# Nanobody substitutions against a putative aspartyl protease from Mucilaginibacter

The target, a putative aspartyl protease from Mucilaginibacter (possibly one domain of it): MSYNLKVLTNGLVICEISVVNPGTGKTATCNALIDTGAEITLLCPSVFDELEFNDNQLAEGGTSSLDGDGKSKVAIVDMKLPSTNWTSFRTLVYRKDISKRVEYDAIIGVNILRNYQFVYHGAKKTAWLDEV

The starting nanobody, numbered sequentially along its chain: QVQLVESGGGLVQAGGSLRLSCAASGSTSLIDATGWYRQAPGKQRDFLAVIDSLGGTYYADSVKGRFTISRDNAKNTAYLQMNSLKVEDTAVYYCAAIVSGRNGKLYWGQGTQVTVSS

Here is the predicted structure of the unmutated complex.
């Protein structure tokens, strides 16, 4: 199955995602950057906090975490891609400030992308993910 | 696809230590992260700790400083070292794994009982 992605005029690749708190069904939607240079998947604080995780769903890392900060929060979510009718996948997400970007409030990293064939045609401004 | 088997539970005195193991088999190369949860009777299942594919470790406040998660990739096994155990740590402990793929899922072990006596 192929998932069409939006290529911006500056060449960034984004898609809309839905993120679900699996304990309550609380849902947030945002644009996500497709980022083969990111090792992990991030949500900005406003999107992460909109999911209203209970304390029993949260964990926090020390300064030795890859976030580099001693108060990085993580949770497990269900994530949905816009072209996948009712298909969701469970993933670990990191609360990290990326709110200075207007085009996206989340970053999809290689922990997810490595499961797909990512196709990017810069001259044609087309991109997609293939399930292979 | 992925099977998880917990071991190392049992009866321990308060202040004692216990090490839980979670052996993974099947499509283990697709595991993105491995975590530990616990559930006491009549309570919600609580997230305790996770180790991600980069080796980053994250802990719930209730266990930070007392519990340590680790992984041996050669054995496809994750561990939870539990020190300074308290009676309130009594629960069934579950290993969980996030498996990569188009149908990314959270897989659960069967659970192992930990009982902390005063």
């Amino acid at each position: 199955m192929s998932y069409n992605l939006k290529v911006l005029t500056n060449g960034l690749v984004i898609c809309e995602i839905s993120v679900v708190n699996p304990g309550t069904g609380k849902t947030a939607t945002c644009n996500a950057l497709i980022d083969t240079g990111a090792e992990i998947t991030l949500l900005c604080p406003s999107v992460f906090d909109e999911l209203e995780f209970n304390d029993n769903q949260l964990a926090e890392g020390g300064t030795s975490s890859l976030d580099g900060d001693g108060k990085s929060k993580v949770a497990i979510v269900d994530m949905k891609l816009p072209s996948t009718n009712w298909t969701s996948f469970r993933t670990l997400v990191y609360r990290k400030d990326i709110s200075k970007r207007v085009e996206y409030d989340a970053i999809i990293g290689v922990n997810i992308l490595r499961n797909y064939q990512f196709v990017y045609h810069g001259a044609k401004k087309t991109a997609w993910l293939d399930e292979v | 696809q992925v099977q998880l088997v917990e071991s190392g539970g049992g009866l321990v005195q308060a202040g004692g230590s216990l090490r839980l193991s979670c052996a993974a088999s099947g499509s283990t190369s697709l595991i993105d992260a491995t975590g530990w949860y616990r559930q006491a009777p009549g309570k919600q299942r609580d997230f305790l700790a996770v180790i991600d594919s980069l080796g980053g470790t994250y802990y719930a406040d209730s266990v930070k400083g007392r519990f340590t998660i680790s992984r041996d990739n050669a054995k496809n096994t994750a561990y939870l070292q539990m020190n300074s155990l308290k009676v309130e740590d009594t629960a069934v402990y579950y290993c969980a794994a996030i498996v990569s793929g188009r149908n990314g899922k959270l897989y659960w072990g069967q659970g192992t009982q930990v009982t902390v006596s005063s």

None of these binders has been made or tested; every structure and binding effect is a prediction.

## Step 1: L54G, T57G, G101P

With L54G, T57G and G101P, predicted binding comes out about equal to the starting design, which remains the template for further substitutions. In CDR2, G54 gives up the leucine's packing on target E39, while position 57 stays peripheral. In CDR3, P101 packs on target F89 and N115. The loss and gain may cancel, or neither may matter much.

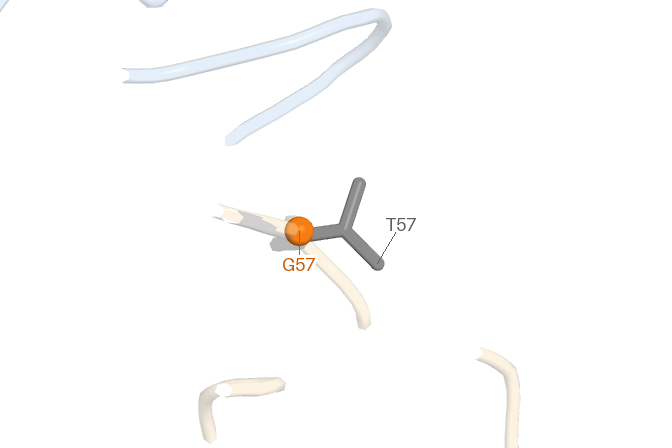
T57G, with no target residue near enough to draw; close-ups show old side chains in gray, new ones in orange and target residues in blue. The close-ups each come from a single predicted structure, whose polar contacts are dashed; the text goes by what most predictions agree on, which may be fewer bonds.

## Step 2: Y58W, I98Q

Against the template, the Y58W/I98Q variant ranks far lower for predicted binding and is dropped. No reliable pose emerges. In the template, CDR2's Y58 lies on target A59–G61, V74 and Y94, and CDR3's I98 on target I76, T91 and L92. Tryptophan may be too bulky for its site, or glutamine may cover the other poorly.

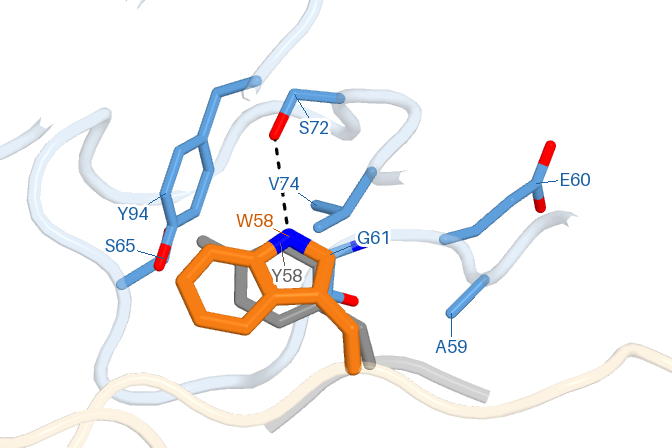
Y58W beside target A59–G61, V74 and Y94.

## Step 3: Y58Q, Y59N, S100N

The combination Y58Q/Y59N/S100N brings a large loss in predicted affinity, so the template stays. The model cannot place this variant with confidence. Binder Y59 normally makes a backbone hydrogen bond with target E60, and S100 only grazes target N111, R114 and N115. Losing the broad ring at binder position 58 is a plausible cause, though it is not isolated.

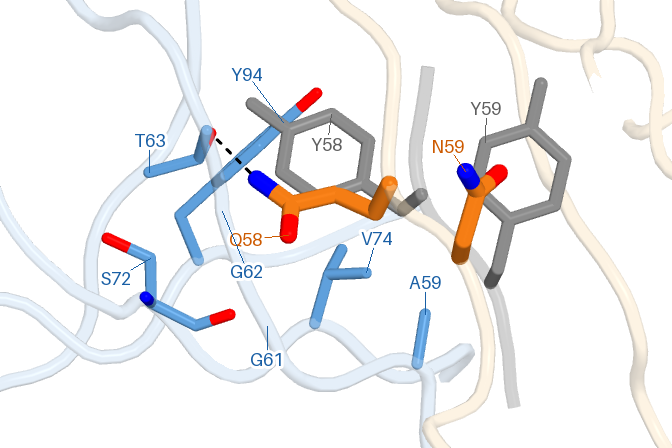
Y58Q and Y59N near target A59, G61, V74 and Y94.

## Step 4: D52E, S100D, K105I, L106F

The model suggests that D52E, S100D, K105I and L106F leave affinity far lower, and they are discarded. There is no trustworthy pose to inspect. The template's D52 hydrogen-bonds to target Y94, a geometry that the longer glutamate might spoil. Its L106 packs on target R90, which K105 only skims, so the CDR3 changes could also contribute.

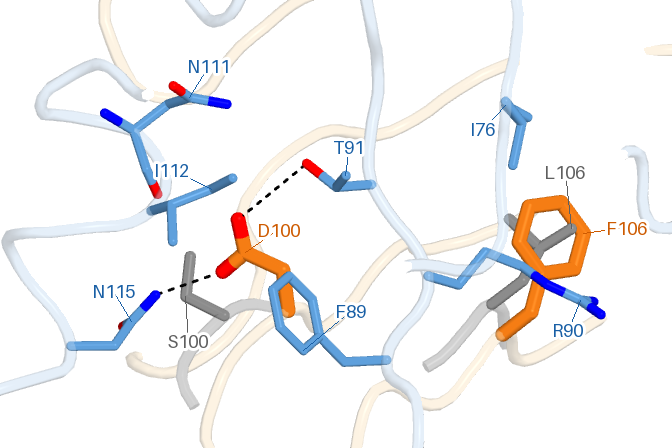
S100D and L106F near target I76, R90, T91 and N115.

## Step 5: L54R, G56N, Y58F

With L54R, G56N and Y58F, all in CDR2, predicted binding comes out stronger, and this becomes the template. Binder R54 still packs on target E39, now offering a complementary charge. Binder N56 brushes the target's G62–S64 loop, and F58 keeps the tyrosine's packing partners, suggesting that the ring suffices there.

Elsewhere, the backbones of binder L30 and N103 gain hydrogen bonds to target R114 and S88, respectively, while binder G104 loses its bond to target R90. No single substitution can take the credit.

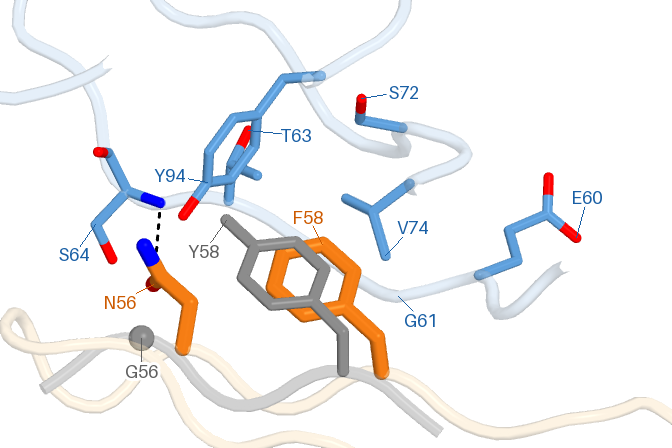
Y58F and G56N beside target E60, G61, T63, S64, V74 and Y94.

## Step 6: G101T, K105Y

The G101T/K105Y variant ranks about level with the template for predicted binding and is not kept. Like the glycine, T101 only grazes target S88, F89 and N115, while Y105 loses the lysine's faint contact with target R90. Binder R102 gains packing on target F89, but the substituted side chains themselves appear to do little.

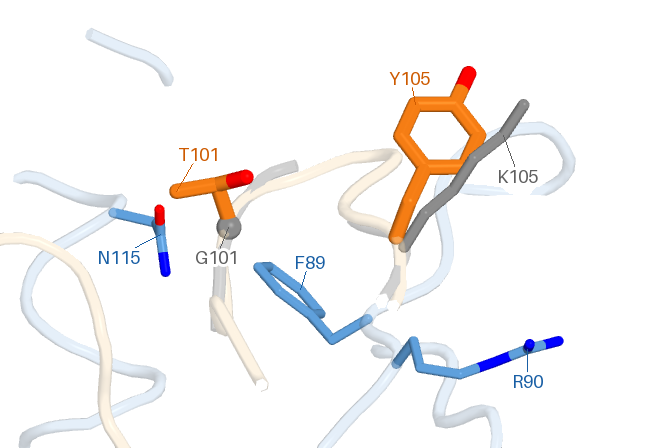
G101T and K105Y near target F89, R90 and N115.

## Step 7: N56S, Y59T, I98D

Variant N56S/Y59T/I98D shows essentially no change in predicted affinity, and the template stays. The pose, however, is different. Binder D98 leaves the isoleucine's partners, target I76 and L92, to pack on target I40 and Y94 and form a salt bridge with target K96. Binder S56 hydrogen-bonds to target S72, while T59 loses the backbone link to target E60. This tie therefore says little about whether aspartate suits the original hydrophobic site.

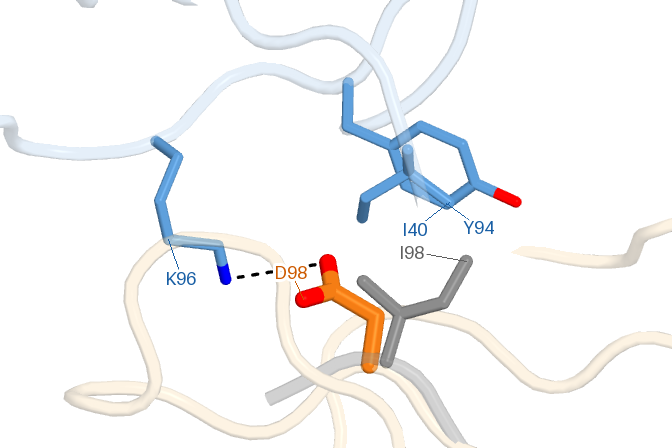
I98D with target I40, Y94 and K96, the old binder laid onto the new pose.

## Step 8: N56G, N103G

The model suggests that N56G and N103G leave affinity about where it was, so neither is adopted. Both glycines lose steady contact, including the packing on target T87 and backbone bond to target S88 that binder N103 provided. Binder D32 trades its salt bridge with target R114 for contact with target N111, I31 gains a backbone bond to target R114, and I98 leaves target L92. Both asparagines seem dispensable here, perhaps because CDR1 compensates.

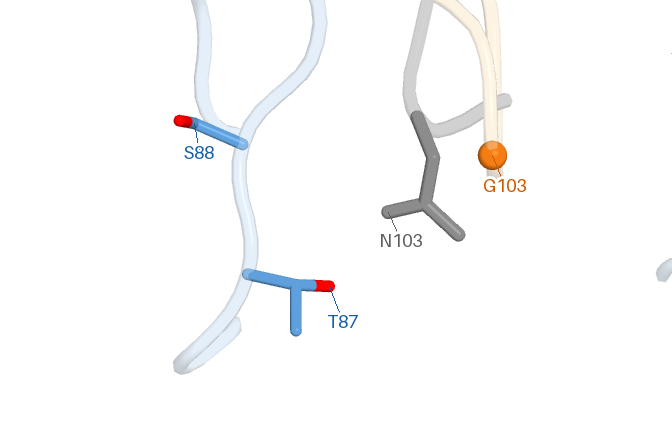
N103G beside target T87 and S88.

## Step 9: L30P, A33R, S53P, T57I

With L30P, A33R, S53P and T57I, predicted binding comes out far weaker, and the template is retained. No dependable pose is found. In the template's CDR1, the L30 backbone bonds to target R114 and A33 sits lightly against target L92; CDR2's S53 and T57 contribute little contact. Prolines could distort either loop, and arginine may crowd the space alanine occupied.

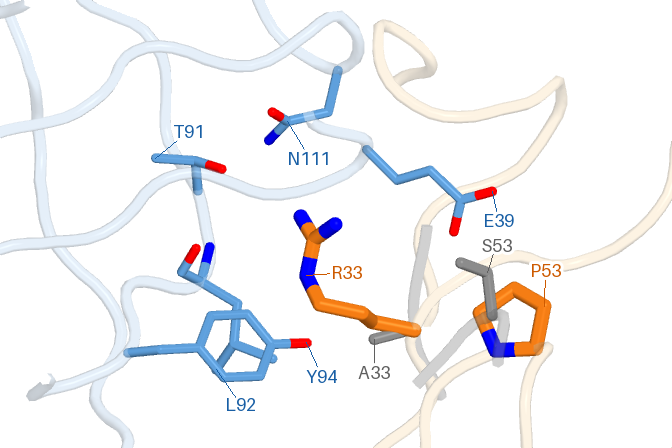
A33R and S53P near target E39, L92, Y94 and N111, the variant laid onto the earlier design's pose.

## Step 10: D52S, F58Y, G101R

Compared with the template, D52S/F58Y/G101R ranks far lower for predicted binding and is set aside. Its pose is uncertain. Tyrosine at binder position 58 was compatible with the starting pose, so suspicion falls more on the other substitutions. Serine may not reproduce D52's hydrogen bond to target Y94, and R101 puts a long, charged chain where glycine skimmed target F89 and N115.

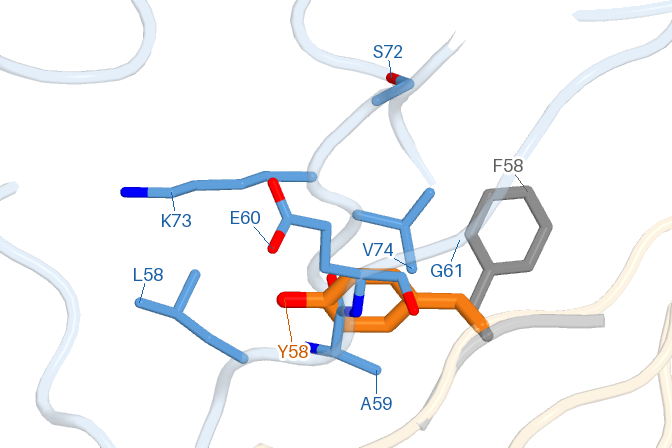
F58Y near target A59–G61 and V74, the variant laid onto the earlier design's pose.

## Step 11: D52V, F58T, K105Y

Variant D52V/F58T/K105Y suffers a large loss in predicted affinity and is not carried forward. Again the model finds no convincing pose. K105Y was tolerated in step 6, which points toward CDR2: valine's side chain cannot hydrogen-bond to target Y94, and threonine is probably too small to span target A59–G61, V74 and Y94.

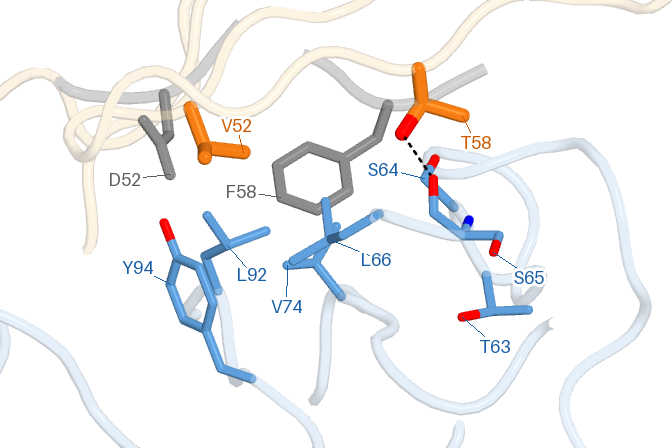
F58T and D52V near target V74, L92 and Y94.

## Step 12: N56E, I98F, G104N

The model suggests that N56E, I98F and G104N leave affinity roughly unchanged, so the template stands. Binder F98 packs on target I76 and L92 as isoleucine did, suggesting room for a larger hydrophobic group. Binder E56 just reaches target S65, and N104 makes no steady contact. New packing by binder Y37, F47 and R54 may offset the contacts that N103 and L106 lose with target S88 and I76.

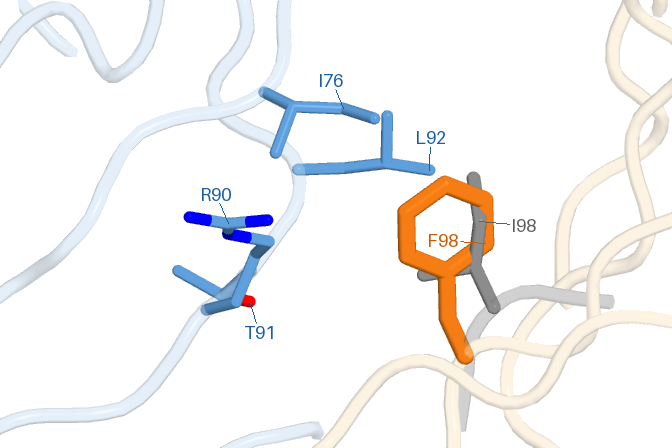
I98F among target I76, R90, T91 and L92.

## Step 13: L30G, G101T, R102P, L106E

With L30G, G101T, R102P and L106E, predicted binding comes out stronger, giving a new template. Binder G30 keeps the backbone bond to target R114, which needs no side chain, and T101 remains peripheral. P102 gives up the arginine's hydrogen bond to target T87 and salt bridge with target E131, packing instead on target F89 and N115. E106 exchanges the leucine's packing on target I76 for a salt bridge with target R90.

Binder S100 and N103 also gain hydrogen bonds to the target backbone at R90 and S88, while I98 leaves target L92. Proline may steady CDR3 as glutamate supplies a matching charge, but their effects are not separated.

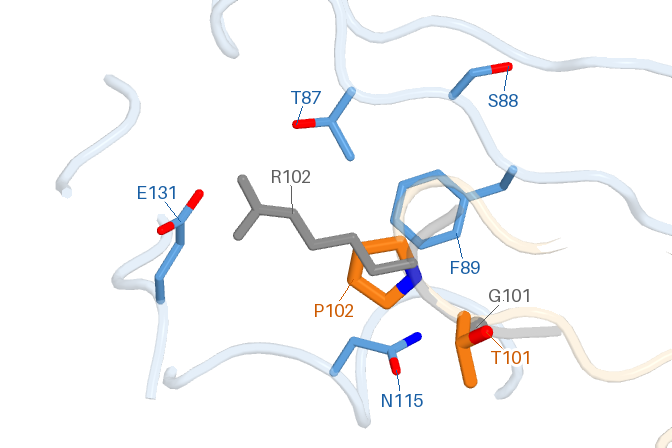
R102P and G101T near target T87, F89, N115 and E131.

## Step 14: D32Y, G104P

Against the template, D32Y/G104P ranks lower for predicted binding and is dropped. Binder Y32 hydrogen-bonds to target T91 and the L92 backbone and packs on target L92 and N111, but forfeits the salt bridge with target R114. Binder P104 packs on target R90, while its neighbor N103 loses a hydrogen bond to target S88. The added contacts apparently do not repay the lost charge pair or the constraint on CDR3.

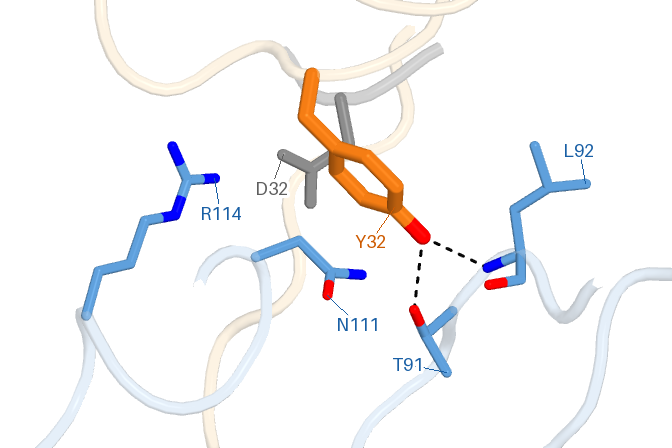
D32Y among target T91, L92, N111 and R114.

## Step 15: Y59H, S100R, T101L, P102L

Variant Y59H/S100R/T101L/P102L shows a loss in predicted affinity, leaving the template in place. Binder H59 keeps the backbone bond to target E60. R100 replaces the serine's hydrogen bonds to target R90, T91 and N115 with packing on target F89, N115 and Y116. Binder L101 makes no steady contact, and L102 shifts toward target E131. Binder N103 and G30 lose their hydrogen bonds too, so the larger side chains may be unseating CDR3.

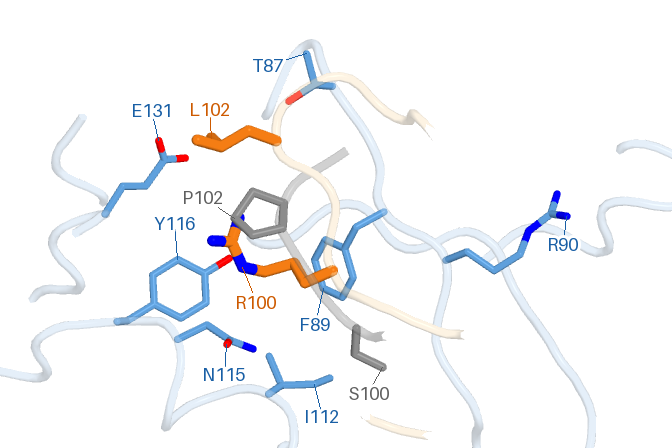
S100R and P102L near target F89, R90, N115, Y116 and E131.

## Step 16: V50F, Y59M

The model suggests that V50F and Y59M leave affinity far lower, and neither is kept. In CDR2, F50 packs on target I76 and L92, where valine only brushed target V74 and L92. Binder M59 preserves the backbone bond to target E60, while S100 loses its bond to target R90. These contacts do not explain so large a drop; crowding by phenylalanine is one possibility.

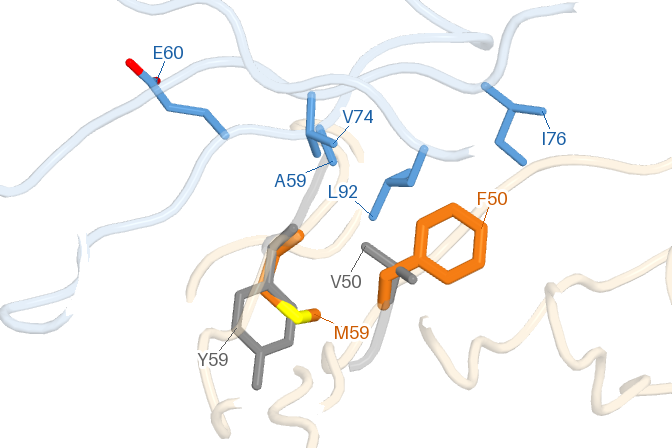
V50F and Y59M near target E60, V74, I76 and L92.

## Step 17: D32S, T57G, F58L

With D32S, T57G and F58L, predicted binding comes out far weaker, and the template is unchanged. Binder S32 packs on target N111 but cannot form a salt bridge with target R114, and L58 keeps most of the ring's partners but misses target A59. Binder R54 also loses its salt bridge with target E39, and P102 its packing on target F89, despite new contacts from I31, A33 and R54. The peripheral T57G was tolerated in step 1, making the lost acid and ring the likelier causes.

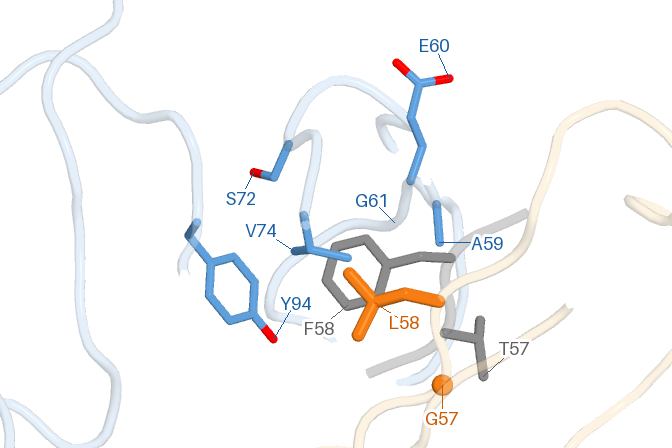
F58L and T57G beside target A59–G61, V74 and Y94.

## Step 18: A33G, K105Y

Compared with the template, A33G/K105Y ranks higher for predicted binding, and both substitutions are carried forward. Binder G33 loses the alanine's faint contact with target L92, and Y105 only grazes target R90, as lysine did. The binder's V99 backbone gains a hydrogen bond to target R114, while S100 loses its bond to target R90. Direct contacts explain little here. Glycine may let the loops settle differently, although it is never tried alone.

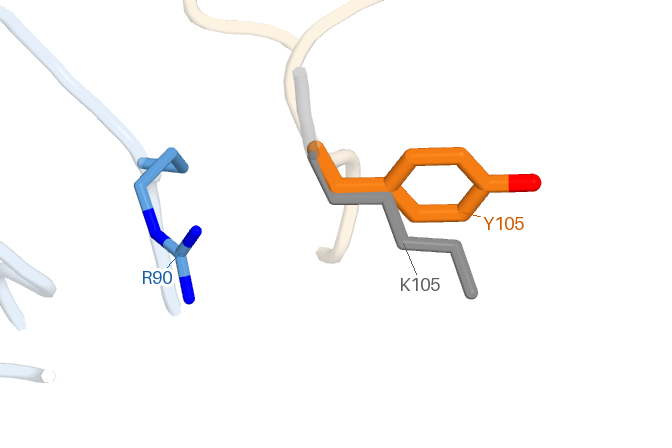
K105Y beside target R90.

## The resulting design

The best design overall comes from step 18 and combines L30G, A33G, L54R, G56N, Y58F, G101T, R102P, K105Y and L106E. Its predicted binding is far stronger than the starting design's, and its interface is modelled with confidence.

Its sequence: QVQLVESGGGLVQAGGSLRLSCAASGSTSGIDGTGWYRQAPGKQRDFLAVIDSRGNTFYADSVKGRFTISRDNAKNTAYLQMNSLKVEDTAVYYCAAIVSTPNGYEYWGQGTQVTVSS

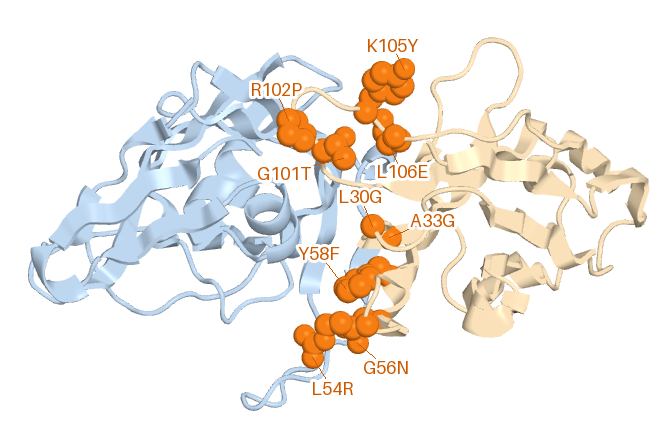
The whole final complex, with the target pale blue, the binder pale orange and side chains that differ from the start as orange spheres.

## What the predictions favor

The predictions favor a binder that follows the target's N56–G61 stretch. Framework residues Q44, D46, F47 and K64, never varied here, help hold it, along with the backbone of binder position 59. Binder position 58 appears to need phenylalanine or tyrosine over target A59–G61, V74 and Y94. Beside it, D52 hydrogen-bonds to target Y94, and every variant replacing that aspartate loses its pose.

Complementary charges are favored around this patch: binder D32 for target R114, R54 for target E39, and E106 for target R90. Target R114 also bonds to the binder backbone at positions 30 and 99. In this pose, CDR3 suits a hydrophobic residue at 98 against target I76, a small serine at 100 by target T91 and N115, and proline at 102 against target F89. Binder positions 56 and 105 look more tolerant.

The predictions argue against replacing D32 or D52, putting tryptophan or a nonaromatic residue at 58, and adding bulk at binder positions 33, 50 or 100. Because the substitutions always come in groups, each preference remains an inference.